# Mutating an antibody Fv against a crAss001_48 related protein

The target is a crAss001_48 related protein from Limosilactobacillus oris.

Target sequence: MSAKETVNDFIQGVKAGKYEVVASTVDTFSGQPEFTFTVNVKKDLELLERLEDEFNDLSEKRERLDRFMSKNVFAGLSQEERYAMFRQHDGMTDYMVALNKRIELIKKRSIQQF

Starting Fv, with heavy (HC) and light (LC) chains each numbered sequentially: VH: QVQLQESGPGLVKPSETLSLTCTVSGGSHFIGIYPWGWIRQPPGKGLEWIGSIYSDGITDYNPSLKSRVTISVDTSKNQFSLKMNSMTAADTAVYYCARLEYKRLGDSDDYSRNLFAYWGQGTLVTVSS VL: QSALTQPPSVSGAPGQRVAISCTGSSAKIGPDYDVHWYQQLPRTAPKLLIYGNNQRASGVPDRFSGSQSGTSASLVITGLQPEDEADYFCQSSGYDITDTVFGTGTKVTVL

Predicted starting complex, target first:
């Protein structure tokens, strides 16, 4: 792809809302300006935002459960009730692990530079 | 795959403060999923739990060390840290960071807690007069 | 805050059985406490071996077993192999992490 075609793809992508510019730099060390634009692909940006919100919401709920599970009141519950809460905590932890991995993978693929 | 790596000075002068950092792999949110702990091992001796930090920043410390230990977390750097004041020769040890877990007892209706499932490689800290 | 007591060393020939005791006061080993075991190979970090008194961690061979009775816990290695030569540490654990205490460690030597 020619340099002209690459610039046009970038411009059309920004105009269509396909790319969101998140950084721009200029380097004049070589005696000519060299521009770099870092963009997120917008579809992935929207997905990433939803996943991060879901992770944070889940994290906050699990923290409240964890604090309750550390209290004397919890130790006094039946084994069946304690087990159910441990299972809930365990499932929330597995869910957070999966969300973290999905977020990591999307971040890795969504960053492009022109 | 979870990796933990301790970093910090290997030599500390008596009465000074030890500062260690544990870096946790796994992505931008991973350190906030689990509780983390510090354990030490004097040369040729057993293990001693120093303290732990939870996902909400709450800490617990070994009562015998509590007056001089601080543990903190920096989620933006995927790191948690140990500071220990007033070091003496008795504090010479390999220092480990580790991950705590709750773990189901086989297929039973019960769990165990406060186990250290994953450990860093350890870093030797020598306190030299 | 006394450490749990373990024998400093035990030894056996390949194929033999060795047992490692872990003893403490009733305040640290008993019905309200779990015992965990860690294997530490030479010049490496500890690795979780047994948790909750008798549950093997993932990938641990079934020749390793744990038990708890009274104020004592035990790790048993049957069919001793050369790669089992390591230090072994017990840990007592209750609901409150501030009750956490480790054992003094046992070196297993394969003859």
């Amino acid at each position: 792809m020619s340099a002209k075609e690459t610039v046009n793809d970038f411009i059309q992508g920004v105009k269509a809302g396909k790319y969101e510019v998140v950084a721009s730099t200029v380097d004049t060390f070589s005696g000519q300006p060299e521009f770099t634009f870092t963009v997120n692909v917008k579809k992935d940006l929207e997905l990433l935002e939803r996943l991060e919100d879901e992770f944070n919401d889940l994290s906050e709920k699990r923290e409240r459960l964890d604090r309750f599970m550390s209290k004397n009141v919890f130790a006094g519950l039946s084994q069946e009730e304690r087990y159910a809460m441990f299972r809930q905590h365990d499932g929330m932890t597995d869910y957070m692990v999966a969300l973290n991995k999905r977020i990591e993978l999307i971040k890795k693929r969504s960053i492009q530079q022109f | 795959q979870v990796q933990l790596q301790e970093s910090g000075p290997g030599l500390v002068k008596p009465s000074e403060t030890l500062s260690l950092t544990c870096t946790v792999s796994g992505g931008s949110h991973f350190i906030g999923i689990y509780p983390w702990g510090w354990i030490r091992q004097p040369p040729g001796k057993g293990l001693e739990w120093i303290g732990s930090i939870y996902s909400d920043g709450i800490t617990d410390y070994n009562p015998s060390l509590k007056s001089r230990v601080t543990i903190s977390v920096d989620t933006s750097k995927n790191q948690f840290s140990l500071k220990m004041n007033s070091m003496t020769a008795a504090d010479t040890a390999v220092y480990y960071c580790a991950r705590l877990e709750y773990k189901r007892l086989g297929d039973s209706d019960d769990y165990s807690r406060n186990l250290f499932a994953y450990w860093g490689q350890g870093t030797l800290v020598t306190v030299s007069s | 805050q006394s450490a749990l007591t373990q024998p400093p060393s035990v030894s056996g020939a390949p194929g033999q059985r060795v047992a490692i005791s872990c003893t403490g006061s009733s305040a640290k080993i008993g019905p309200d406490y779990d015992v965990h075991w860690y294997q530490q190979l030479p010049r490496t970090a500890p690795k979780l071996l047994i948790y909750g008194n008798n549950q093997r961690a993932s990938g641990v061979p079934d020749r390793f077993s744990g038990s708890q009775s009274g104020t004592s816990a035990s790790l048993v290695i049957t069919g001793l192999q050369p790669e089992d030569e390591a230090d072994y540490f017990c840990q007592s654990s209750g609901y409150d992490i501030t009750d956490t205490v480790f054992g003094t460690g046992t070196k297993v030597t394969v003859l």

All structures and effects on binding described here come from computation, not from experiment.

## Design 1: HC Y34H and LC Y95R

Q: HC Y34 rests on target T93, while LC Y95 lies against target F74 and A75 and hydrogen-bonds to R82. What happens when they become histidine and arginine, respectively?

A: The pair is predicted to diminish binding sharply, so the starting Fv remains the working design. No reliable pose emerges. Arginine may be repelled by target R82, but either mutation could be responsible.

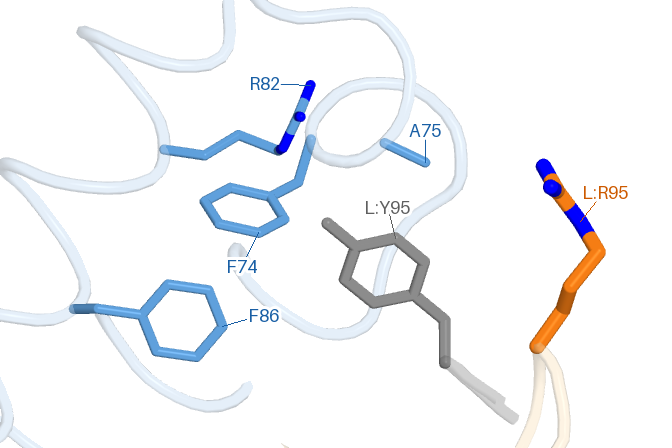
LC Y95R overlaid on the earlier pose, with the old side chain gray, the new one orange, and target F74, A75, R82 and F86 blue. Each close-up shows one of several predicted models, with close polar atoms joined by dashes; the text goes by what most predictions agree on, which may be fewer bonds.

## Design 2: HC D110E

Q: HC D110 only grazes target Q79 and Y83. Does a longer acidic side chain matter?

A: Predicted binding is essentially unchanged, and the mutation is not kept. Glutamate stays just as peripheral, which probably explains the tolerance, although LC Y95 loses its hydrogen bond to target R82.

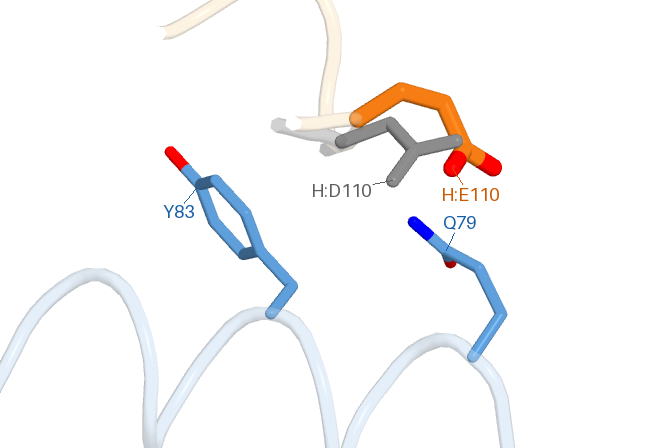
HC D110E beside target Q79 and Y83.

## Design 3: HC I58L and HC S108P

Q: HC I58 leans on target R67, and HC S108 brushes target Y83. How do leucine and proline fare in their places?

A: Together they are predicted to diminish binding and are dropped. The new contacts are uncertain. Different branching might fit target R67 less well, or proline might constrain CDR-H3 unfavorably.

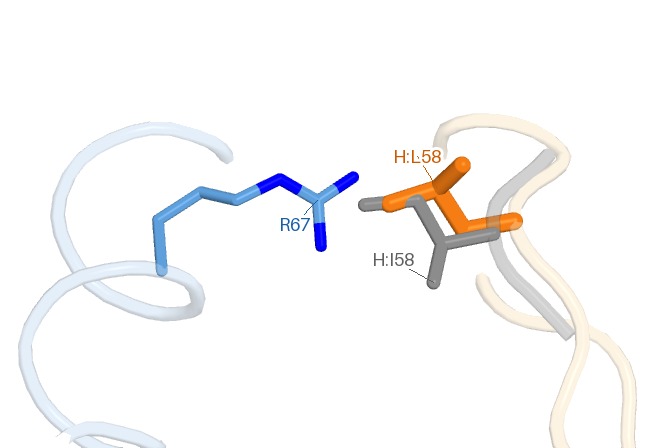
HC I58L next to target R67.

## Design 4: HC S28R and HC S55W

Q: HC S28 hydrogen-bonds to target K107, and HC S55 lightly touches target R62 and E63. What follows when both serines become much larger residues?

A: Binding is predicted to diminish greatly, and the working design stands. Without a dependable pose, the cause is conjecture: arginine may repel target K107, or tryptophan may lack room.

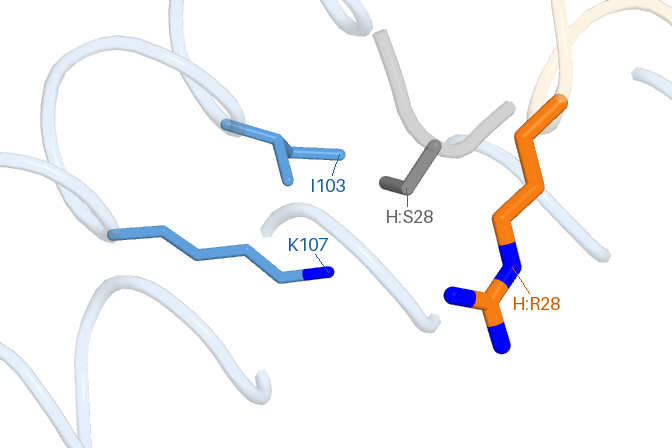
HC S28R with target I103 and K107.

## Design 5: HC G26Y and HC Y102R

Q: The HC G26 backbone hydrogen-bonds to target N100. HC Y102 hydrogen-bonds to target D66 and contacts M69, F86 and H89. What do tyrosine and arginine do here?

A: They are predicted to boost binding, and both enter the working design. HC R102 forms a salt bridge with target D66 and still meets F86, while HC Y26 makes no consistent contact. LC Y95 gains packing against target R82 and F86, though CDR-H1 loses hydrogen bonds. The charge pair is a plausible source of the gain, but neither mutation is tested alone.

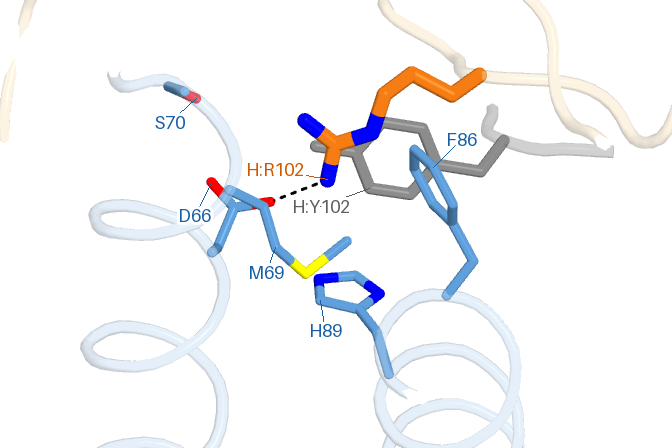
HC Y102R among target D66, M69, S70, F86 and H89.

## Design 6: HC Y111K

Q: HC Y111 nestles against target Y83, F86 and D90, hydrogen-bonding to the last. What is the effect of lysine?

A: This mutation is predicted to diminish binding severely and is discarded. The complex cannot be modelled with confidence. Lysine could in principle pair with target D90, so the result suggests that a ring against this aromatic patch matters more than a complementary charge.

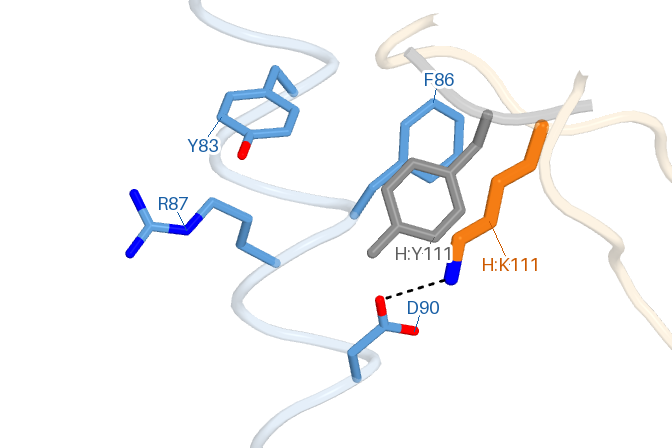
HC Y111K with target Y83, F86, R87 and D90.

## Design 7: HC Y54L and LC D96E

Q: HC Y54 presses against target R67, and LC D96 skims target S70. How does the design respond to leucine and glutamate?

A: The prediction is diminished binding, so neither is retained. HC L54 only brushes target E63 and D66, and LC E96 stays marginal near target S70, K71 and N72. Packing of HC I33 on target N100 and LC Y95 on target F86 also disappears. Removing the ring from target R67 may be the main cost.

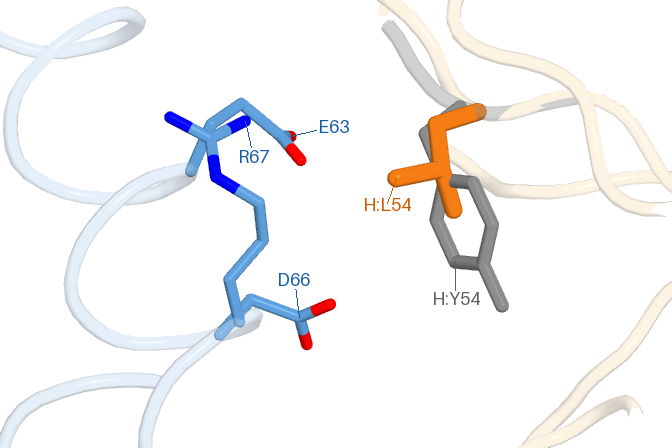
HC Y54L near target E63, D66 and R67.

## Design 8: HC Y54Q and HC Y111V

Q: HC Y54 contacts target R67, while HC Y111 engages target Y83, F86 and D90. What if these rings give way to glutamine and valine?

A: The combination is predicted to diminish binding, and both tyrosines stay. HC Q54 scarcely reaches target D66, and HC V111 touches target F74 and F86 but leaves Y83 and D90. A new salt bridge from HC D110 to target R82 apparently cannot offset the lost aromatic contacts.

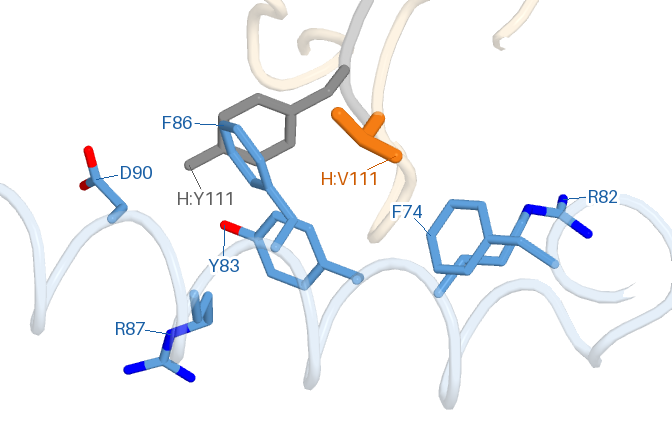
HC Y111V amid target F74, R82, Y83, F86, R87 and D90.

## Design 9: HC G32K

Q: HC G32 makes only glancing contact with target F55 and M96. What does adding a lysine side chain do?

A: It is predicted to boost binding strongly and joins the working design. HC K32 lies against target F55 and hydrogen-bonds to N56 and, through its backbone, to S59. Nearby, HC Y26 and HC S28 restore hydrogen bonds to target N100 and K107. Lysine probably suits this site because its hydrocarbon stem can cover a ring while its tip reaches polar groups.

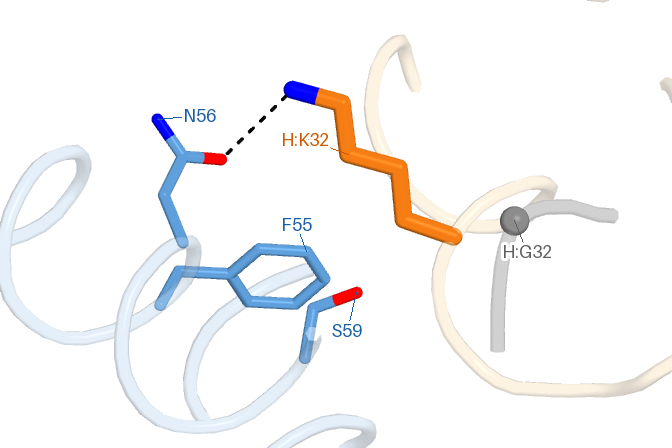
HC G32K beside target F55, N56 and S59.

## Design 10: HC P35F

Q: HC P35 sits at the edge of contact with target R62 and D66. How does phenylalanine compare?

A: Predicted binding diminishes steeply, so proline stays. HC F35 does pack against target R62, D66 and H89, but HC Y26 and HC F30 lose their backbone hydrogen bonds to target N100, and HC S28 releases target K107. Proline may hold CDR-H1 in the shape those bonds require.

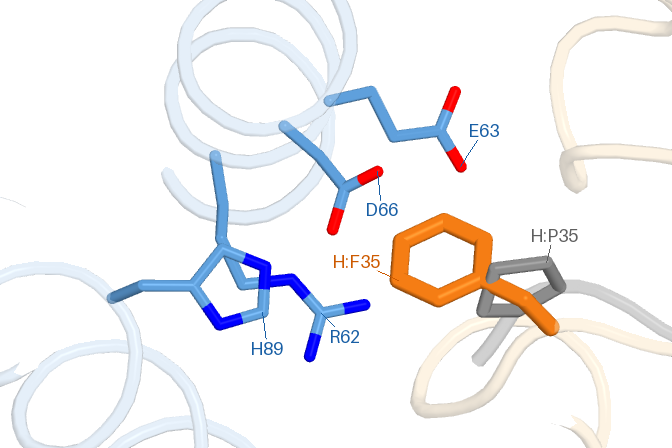
HC P35F with target R62, E63, D66 and H89.

## Design 11: HC H29F and HC Y111D

Q: HC H29 contacts target E52, F55 and I103, hydrogen-bonding to E52 and, by its backbone, to N100. HC Y111 meets target Y83, F86 and D90. What comes of phenylalanine and aspartate?

A: These mutations are predicted to diminish binding and are set aside. HC F29 still touches target E52 and F55 but loses the hydrogen bonds, and HC D111 retains only target F86. Lost polar bonds, reduced packing and an acid near target D90 could all contribute.

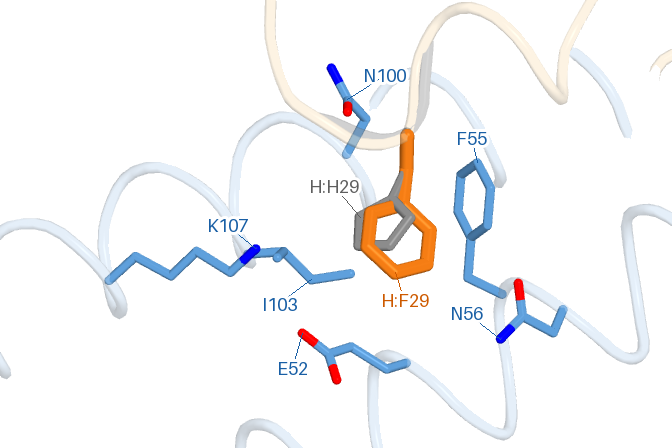
HC H29F among target E52, F55, N56, N100, I103 and K107.

## Design 12: HC Y111F and LC Y95L

Q: HC Y111 hydrogen-bonds to target D90 while contacting Y83 and F86. LC Y95 rests on target F74 and A75, with a backbone hydrogen bond to S70. What happens with phenylalanine and leucine?

A: The pair is predicted to boost binding and is carried forward. HC F111 fits against target F86, R87 and D90 without the hydrogen bond. LC L95 keeps its backbone bond and settles against target S70, K71, N72 and A75, while HC D109 gains a salt bridge to target R87. The hydroxyl of HC Y111 thus seems dispensable, although the gain cannot be assigned to either mutation.

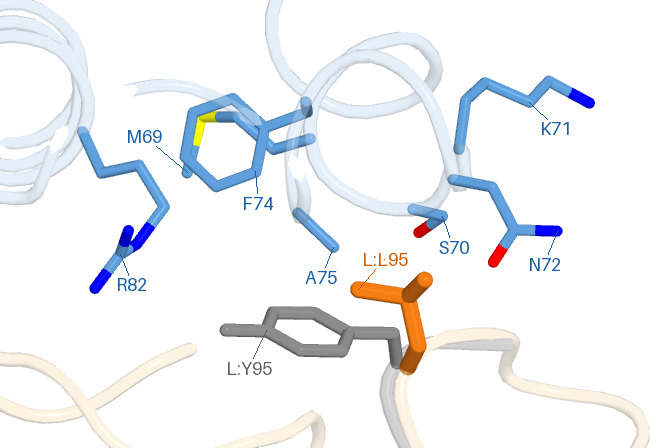
LC Y95L with target M69, S70, K71, N72, F74, A75 and R82.

## Design 13: HC K32G and HC F111Y

Q: HC K32 engages target F55, N56 and S59, and HC F111 touches target F86, R87 and D90. What if both revert to their starting residues?

A: Reversion is predicted to diminish binding markedly, leaving the working design as it is. HC Y111 recovers its hydrogen bond to target D90, but HC G32 merely grazes target S59, R62 and M96. Given design 9, losing lysine probably explains much of the drop.

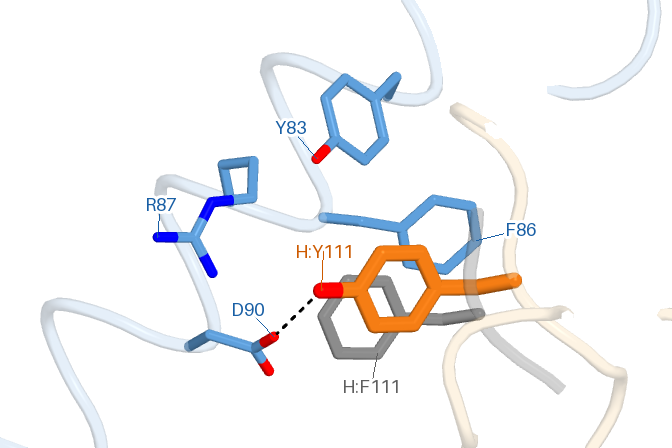
HC F111Y beside target Y83, F86, R87 and D90.

## Design 14: HC Y26W

Q: HC Y26 hydrogen-bonds to target N100 through its backbone. Does a larger ring make a difference?

A: Binding is predicted to hold about steady, and tyrosine is retained. HC W26 makes the same bond, and HC F30 adds packing against target N100. A backbone contact presumably depends little on which ring is attached.

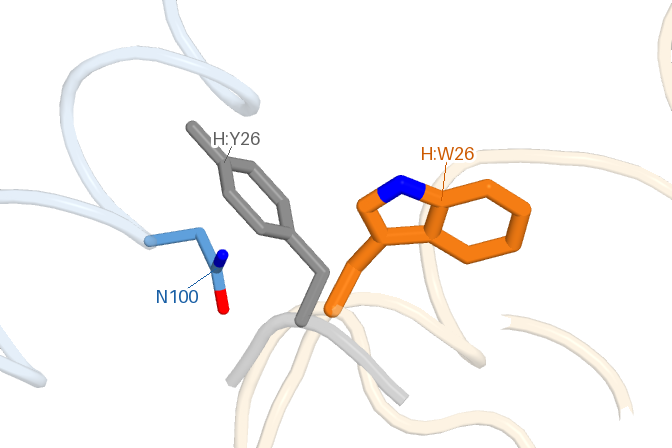
HC Y26W next to target N100.

## The final design

Design 12 is the best overall, carrying HC G26Y, HC G32K, HC Y102R, HC Y111F and LC Y95L. Together these are predicted to boost binding greatly over the start, and the interface is modelled with confidence.

Final sequence: VH: QVQLQESGPGLVKPSETLSLTCTVSYGSHFIKIYPWGWIRQPPGKGLEWIGSIYSDGITDYNPSLKSRVTISVDTSKNQFSLKMNSMTAADTAVYYCARLERKRLGDSDDFSRNLFAYWGQGTLVTVSS VL: QSALTQPPSVSGAPGQRVAISCTGSSAKIGPDYDVHWYQQLPRTAPKLLIYGNNQRASGVPDRFSGSQSGTSASLVITGLQPEDEADYFCQSSGLDITDTVFGTGTKVTVL

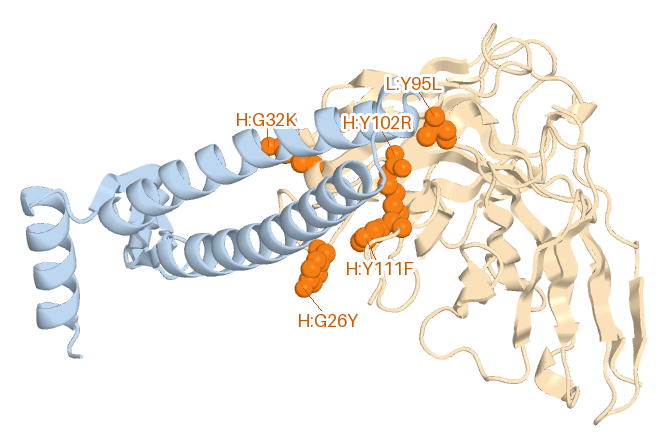
The final complex, with the target pale blue, the binder pale orange and side chains that differ from the start as orange spheres.

## What this target wants from a binder

In CDR-H1, the predictions favor a long, polar-tipped side chain by target F55 and N56: HC K32 is the only gain traced to a single mutation. Around it, HC S28 and HC H29 hydrogen-bond to target K107 and E52, and hydrophobic HC I33 covers target F55, M96 and V97.

Elsewhere, the favored design pairs opposite charges: HC R102 with target D66, HC D56 with target R67, and HC D109 with target R87. It also sets aromatic HC Y54 against target R67, aromatic HC F111 against target F86, and aliphatic LC L95 beside target S70 to A75. Support for these choices comes mostly from paired mutations and modelled contacts.

The predictions argue against replacing HC P35 with a bulky ring, or HC F111 with a charged or small residue. More tentatively, they disfavor arginine facing target K107 or R82. Added contacts appear not to pay when they cost CDR-H1 its hydrogen bonds and bring no strong interaction in return.